The target is an Hpt domain-containing protein from a Gammaproteobacteria bacterium.

Target sequence: MTEFSGGDDPILRELLPGYLARREEELKMLDEALKNKDFSTLRTIGHNLFGSGGAYGLIRVSELGRQLEVAAQQADSEEIQSTIQQMREFLSNLSI

Starting nanobody, numbered sequentially along its chain: EVQLVESGGGLVQAGGSLRLSCVASGIITDEDIMAWYRQPPGNERDWVATIVRDYTKYADSVKGRFTVSRDNAKNTLYLQMNSLEPEDTATYYCWDDKDQIWGQGTLVTVSS

The predicted pose of the binder on its target:
């Protein structure tokens, strides 16, 4: 599996810190939405994570966004929690 | 809030060309990351191309045949599609990363 990262492209790497800051805020929104069982918000954020991940060449973000969207559509709180944790781990391990 | 409207889709024979447009209702700049996606019938939406400043990047399946560009004065993103193949049949969506929005899509059908 070849992983394309926005961090490997000079221009996308320059933009990455701002992207990550916005994703950190989104993780807080995901946690709150799950706590409130707001599956509509979880689905929307998941769909948009798919778009932003692909646009930045962050294939893993796109995969997790799609996974979140599906889990939210199914109201699968355990899968949603697992997906949020996987996203948190990926973003925390992403080096500049 | 910005809205994106795609146009230019239609029926075209294999080997032909089409140019898609995505008009933003707000102002776009070179600093905005924008992308094209496509969703073939019955399949998942797939990334096609990204543009930011002078940087462009393409999915392997369209590289050399498709060109993404934009005209900031017209708030418009373009996708020039050449040498079209039946496998390019899909609904094409524009994505604006700054505002986190999708367009409504425009259908491209490539017949053999």
């Amino acid at each position: 599996m070849t992983e394309f990262s926005g961090g490997d492209d000079p221009i996308l790497r320059e933009l990455l810190p701002g992207y990550l800051a916005r994703r950190e805020e989104e993780l807080k929104m995901l946690d709150e939405a799950l706590k409130n069982k707001d599956f509509s918000t979880l689905r929307t954020i998941g769909h948009n994570l798919f778009g932003s991940g692909g646009a930045y060449g962050l294939i893993r973000v796109s995969e997790l966004g799609r996974q979140l969207e599906v889990a939210a559509q199914q109201a699968d709180s355990e899968e949603i929690q697992s997906t949020i944790q996987q996203m948190r781990e990926f973003l925390s391990n992403l080096s500049i | 809030e910005v809205q994106l409207v795609e146009s230019g889709g239609g029926l075209v024979q294999a080997g032909g060309s089409l140019r898609l447009s995505c008009v933003a209702s707000g102002i776009i700049t070179d600093e905005d990351i924008m992308a094209w996606y496509r969703q073939p019938p019955g399949n998942e939406r797939d990334w096609v191309a990204t543009i930011v400043r002078d940087y462009t990047k393409y999915a392997d399946s369209v590289k050399g045949r498709f060109t993404v560009s934009r005209d900031n004065a017209k708030n418009t993103l373009y996708l020039q599609m050449n040498s079209l193949e039946p496998e390019d049949t899909a609904t094409y969506y524009c994505w604006d990363d700054k505002d986190q929005i999708w367009g409504q899509g425009t259908l491209v059908t490539v017949s053999s």

All structures and binding effects here are computed predictions, and experiments might show something different.

## Design 1: I33W/D97E

Binder I33 in CDR1 rests against target L15 and Y56, while binder D97 in CDR3 touches target S52 and hydrogen-bonds to Y56. The likely effect of I33W/D97E is that binding gets much weaker. The variant cannot be placed reliably. Both side chains grow, so crowding is possible, but neither replacement is isolated. The starting nanobody remains the running best.

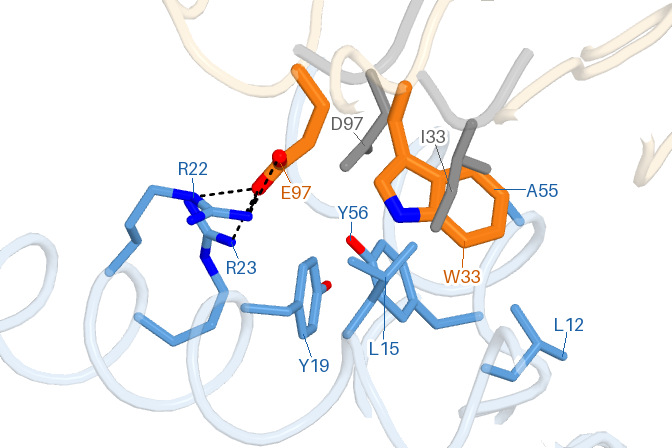
I33W/D97E near target L15 and Y56, with old side chains gray, new ones orange and target residues blue. These views use one predicted model apiece and draw its polar contacts as dashes; the text goes by what most predictions agree on, which may be fewer bonds.

## Design 2: Y55R

Binder Y55 in CDR2 hydrogen-bonds to target D9 and lies against D9, I11 and L12. The modelled interface after Y55R is plausibly as stable as before. Arginine touches target P10 and I11 instead. Elsewhere, binder D97 gains a hydrogen bond to target S52 and binder W102 loses its bond to target H47. These shifts may balance, and the replacement is not kept.

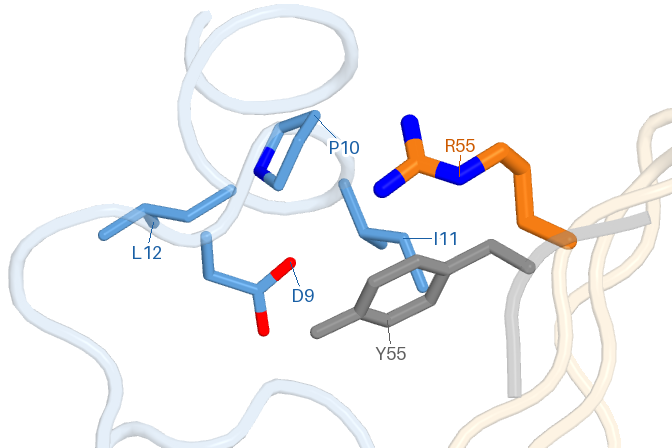
Y55R beside target D9, P10, I11 and L12.

## Design 3: Q100E

Binder Q100 in CDR3 only grazes target R23, E26, N48 and S52. The Q100E variant is predicted to associate about as readily as the running best. Glutamate forms a salt bridge with target R23 and a backbone hydrogen bond to N48, but repulsion from nearby target E26 may cancel the benefit. Glutamine stays.

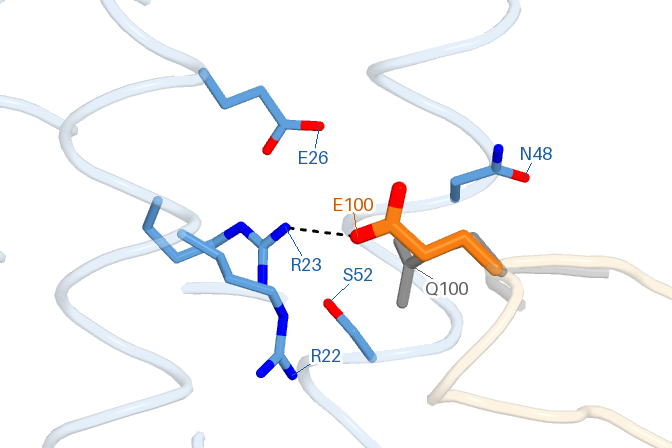
Q100E among target R23, E26, N48 and S52.

## Design 4: T50I

Binder T50 in CDR2 hydrogen-bonds to the backbone of target A55. Given T50I, the variant is expected to fall far short of the running best in binding. No dependable pose emerges. Isoleucine lacks the hydroxyl and adds bulk, which probably suits such a close approach to the backbone poorly. Threonine is retained.

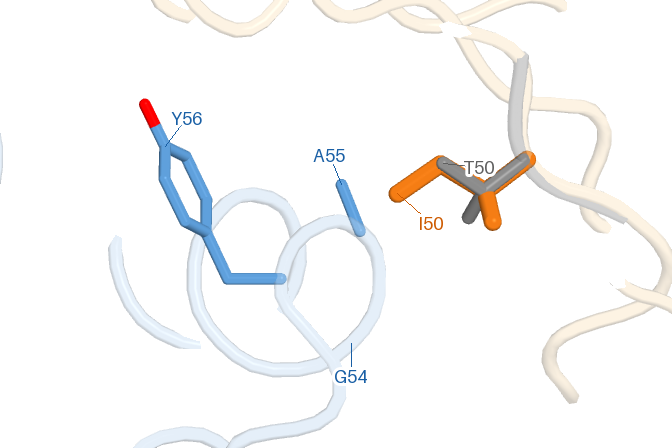
T50I laid onto the earlier pose, near target G54, A55 and Y56.

## Design 5: V52A/Y55R

In CDR2, binder V52 contacts target L15, and binder Y55 covers target D9, I11 and L12. Modeling suggests that with V52A/Y55R the binder roughly retains its affinity. Alanine merely brushes target I11, which binder R55 and R53 now lean on, and binder D97 gains a hydrogen bond to target S52. Since Y55R alone is also neutral, the valine contact appears dispensable in this setting. Neither replacement is kept.

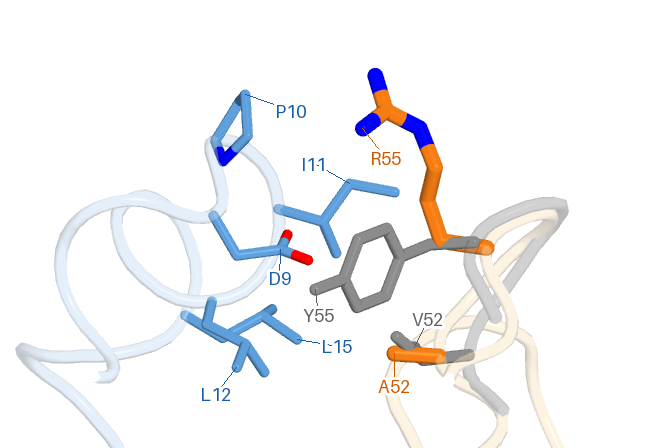
V52A/Y55R near target D9, I11, L12 and L15.

## Design 6: T50L/V52E

This CDR2 pair replaces binder T50, bonded to the target A55 backbone, and binder V52, seated against target L15. Binding is predicted to get much weaker, and the new contacts are uncertain. Loss of the hydroxyl would fit the T50I result, though a charge beside a leucine may also be costly. The running best is unchanged.

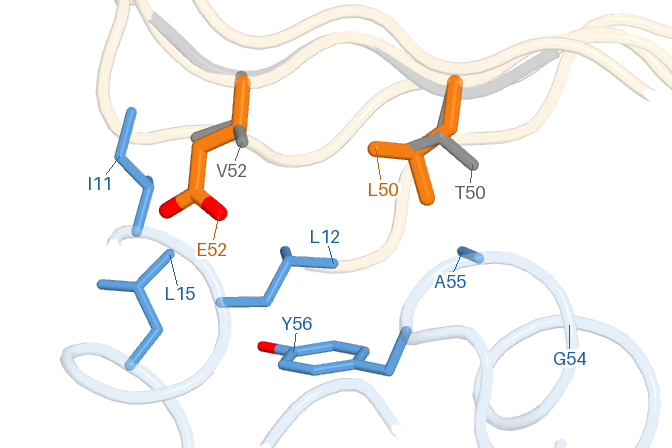
T50L/V52E laid onto the earlier pose, near target L15 and A55.

## Design 7: K98M

Binder K98 in CDR3 has no lasting contact with the target. After K98M, the modelled interface is plausibly far more stable. Methionine lies against target R22, and binder D97 gains a salt bridge with target R23 and a hydrogen bond to S52. Removing a positive charge near these arginines probably lets the loop settle against them. This design becomes the running best.

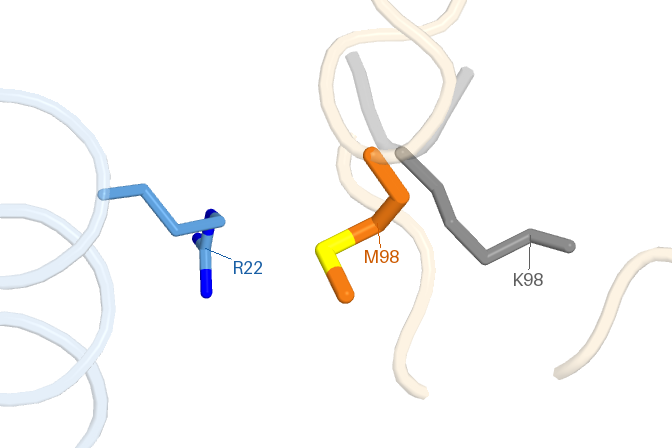
K98M beside target R22.

## Design 8: D54E/D97S

Binder D54 in CDR2 makes no consistent contact, whereas binder D97 now pairs with target R23 and hydrogen-bonds to S52. The D54E/D97S variant is predicted to associate far less readily than the running best. Its placement is unresolved. Serine cannot keep the salt bridge, making D97S the likelier cause, although D54E may contribute. Both are dropped.

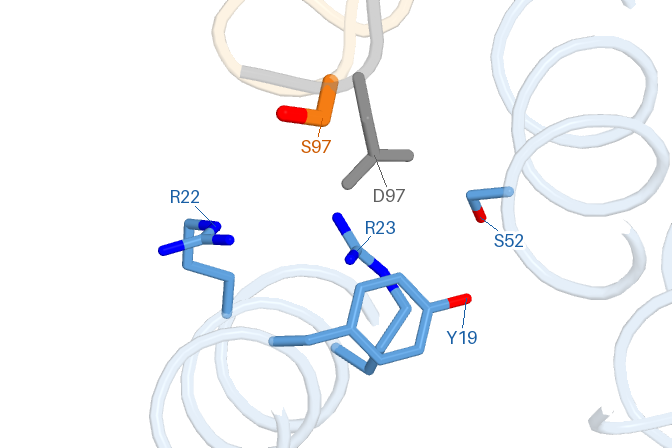
D97S near target R22, R23 and S52.

## Design 9: Y55K

Binder Y55 still sits against target D9, I11 and L12. With Y55K, binding is expected to fall well below that of the running best. Lysine keeps only the I11 contact. In CDR3, binder D97 loses its bridge to target R23, and binder M98 leaves target R22. Arginine also gives up D9 and L12, without penalty in the starting background, so these distant losses may matter more than the local ones. Tyrosine stays.

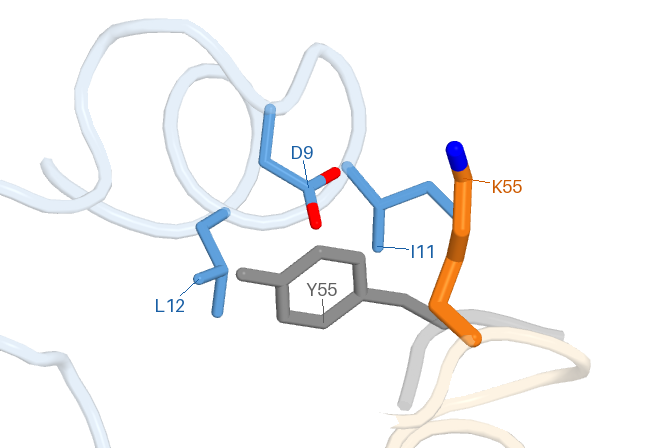
Y55K beside target D9, I11 and L12.

## Design 10: Q100R

Binder Q100 remains in only faint contact with target R23, E26, N48 and S52. Modeling suggests that with Q100R the binder gains affinity. Arginine forms salt bridges with target E25 and E26 and hydrogen-bonds to the R22 backbone. These apparently outweigh the like charge of nearby target R23 and the lost contact between binder I33 and target L15. Q100R joins K98M in the running best.

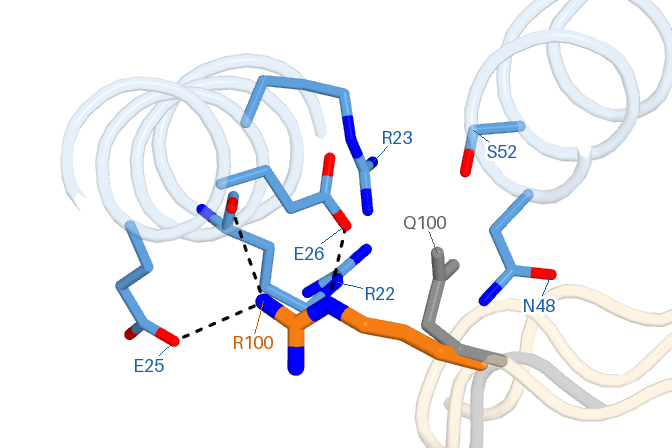
Q100R among target R22, R23, E25 and E26.

## Design 11: Y55M/D97N

Binder Y55 covers target D9, I11 and L12, and binder D97 now bridges target R22 and R23 while bonding to S52. The predicted effect of Y55M/D97N is much weaker binding, with no trustworthy pose. Asparagine preserves the shape of aspartate but not its charge, which points to the salt bridges, yet losing the tyrosine ring could matter too. Neither replacement is carried forward.

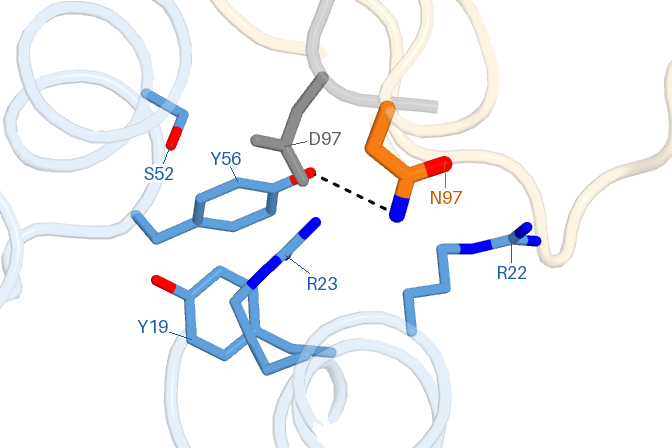
D97N near target R22, R23 and S52.

## Design 12: A35I

Binder A35 in CDR1 meets target A55. The computed interface after A35I is plausibly far less stable, and the binder finds no convincing position. An alanine facing an alanine suggests a tight fit with little room for a branched side chain. Alanine is kept.

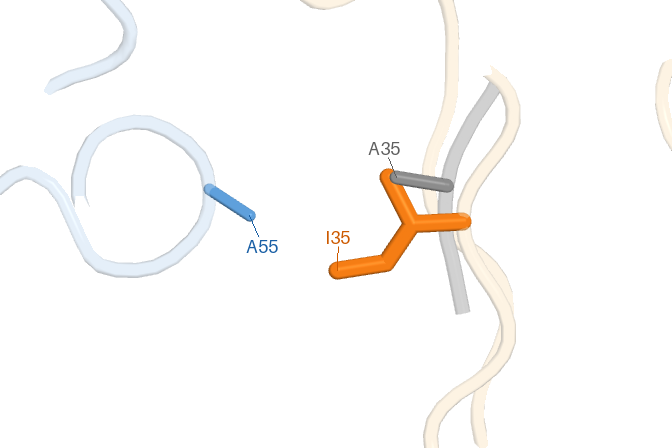
A35I opposite target A55.

## Design 13: R100Y

Binder R100 pairs with target E25 and E26 and bonds to the R22 backbone. The R100Y variant is predicted to associate much less readily than the running best. Its contacts cannot be assigned, but neutral tyrosine cannot supply those salt bridges, which probably explains part of the loss. Arginine stays.

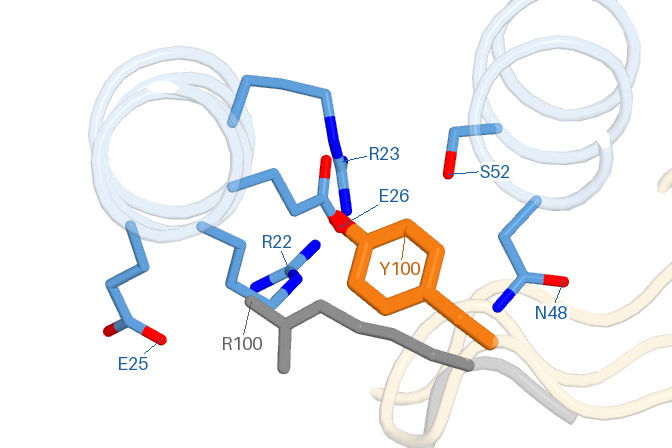
R100Y laid onto the earlier pose, near target R22, E25 and E26.

## Design 14: R53Y/D54G

In CDR2, binder R53 touches target I11 and forms a salt bridge with E14, while binder D54 just skims target I11. Given R53Y/D54G, the variant is expected to trail the running best in binding by a wide margin. Tyrosine keeps the I11 contact without the bridge, glycine makes no stable contact, and binder framework residues R45 and W102 both leave target F50. Lost charge pairing or a looser loop could be responsible. Both replacements are discarded.

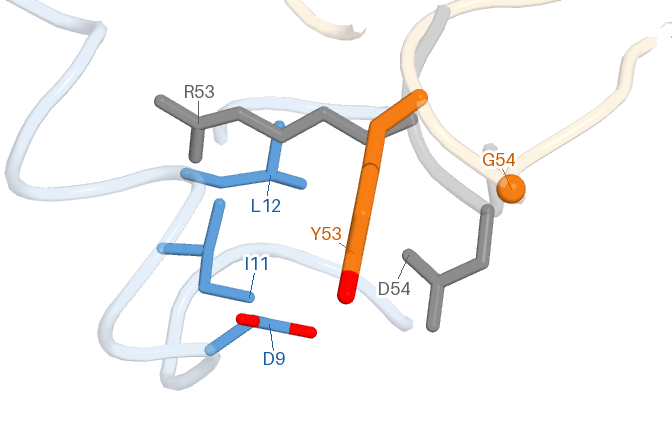
R53Y/D54G near target D9, I11 and L12, with the old binder laid onto the new pose.

## Design 15: D97F/R100S

Binder D97 pairs with target R22 and R23, and binder R100 with target E25 and E26. Modeling suggests that with D97F/R100S the binder loses much of its affinity. No reliable complex results. Stripping both complementary charges from CDR3 is a likely reason, perhaps worsened by the bulk of phenylalanine. The running best stands.

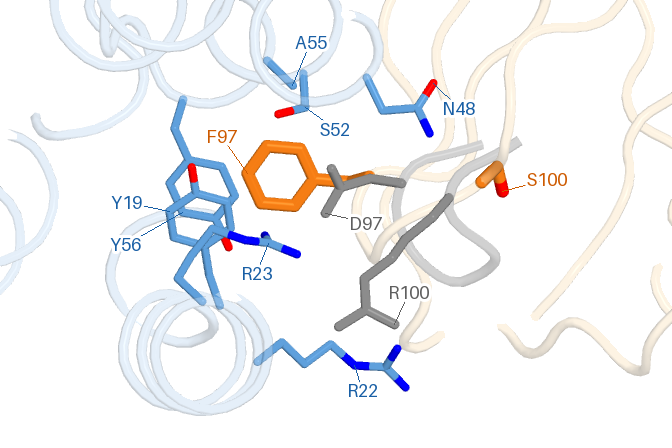
D97F/R100S near target R22, R23, N48 and S52.

## Design 16: R100H

This replacement puts histidine where binder R100 reaches target E25, E26 and the R22 backbone. The expected effect is that binding gets much weaker, and the pose is again uncertain. Histidine is shorter and mostly uncharged at neutral pH. Together with the tyrosine result, this suggests that a ring cannot substitute for a long, positive side chain here. Arginine is retained.

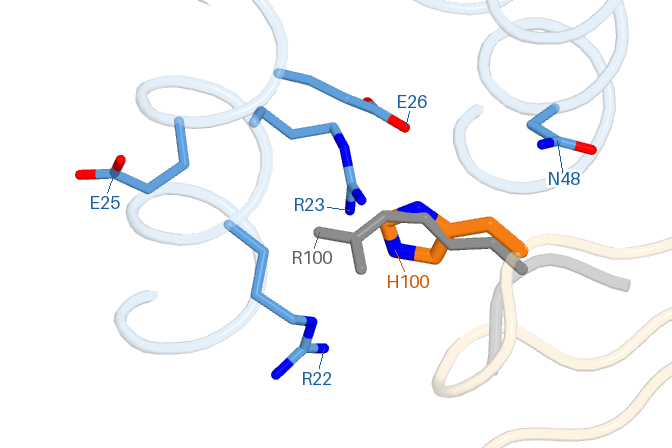
R100H among target R22, R23, E25 and E26.

## Design 17: D54T/D99N

Binder D54 in CDR2 only brushes target I11, and binder D99 in CDR3 has no persistent contact. After D54T/D99N, the modelled interface is plausibly more stable. Threonine still just grazes target I11, asparagine gains no partner, and binder I33 loses contact with target A55, so the contacts do not explain the gain. Shedding negative charge may help near acidic target residues, but neither replacement can be credited alone. Both are kept.

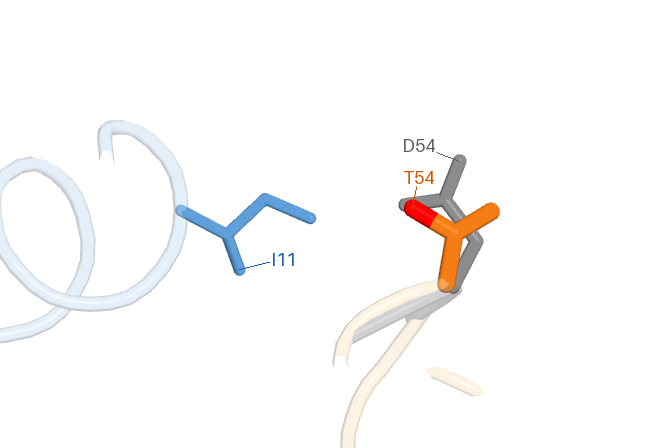
D54T beside target I11.

## What the target wants

The best design overall is D54T/K98M/D99N/Q100R. It is predicted to bind far better than the starting nanobody, and its interface is modelled with confidence.

Final sequence: EVQLVESGGGLVQAGGSLRLSCVASGIITDEDIMAWYRQPPGNERDWVATIVRTYTKYADSVKGRFTVSRDNAKNTLYLQMNSLEPEDTATYYCWDDMNRIWGQGTLVTVSS

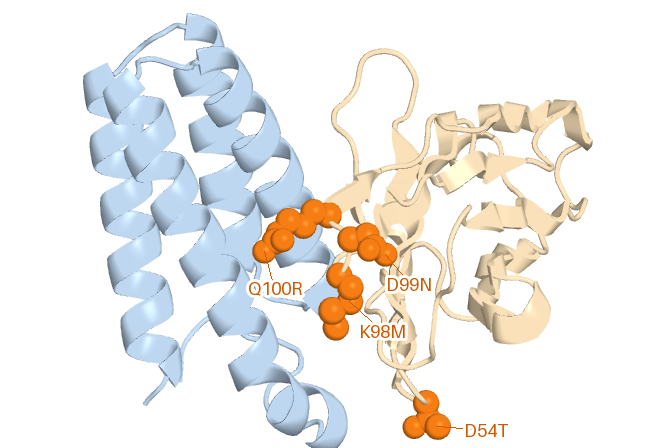
The whole final complex, with the target pale blue, the binder pale orange and side chains that differ from the start as orange spheres.

The predictions favor a close fit over the target helix running from H47 to Y56. Binder aromatics Y37, W47, W95 and W102 cover it, although no replacement tests them. Facing target A55, the preference is for a small side chain at binder position 35 and a hydrogen-bonding threonine at 50. Larger hydrophobic residues are best avoided at both.

In CDR3, the predictions favor matching the target's charges: aspartate at 97 for target R22 and R23, uncharged methionine rather than lysine at 98, and arginine at 100 for target E25 and E26. Tyrosine and histidine at 100 fare badly. So does every design that replaces binder D97, though always alongside another replacement.

In CDR2, the safer predicted choices are binder R53 for target E14 and binder Y55 for target D9, I11 and L12. Arginine at 55 is tolerated in the starting background, whereas lysine is costly after K98M. Finally, neutral residues at the peripheral binder positions 54 and 99 are favored as a pair.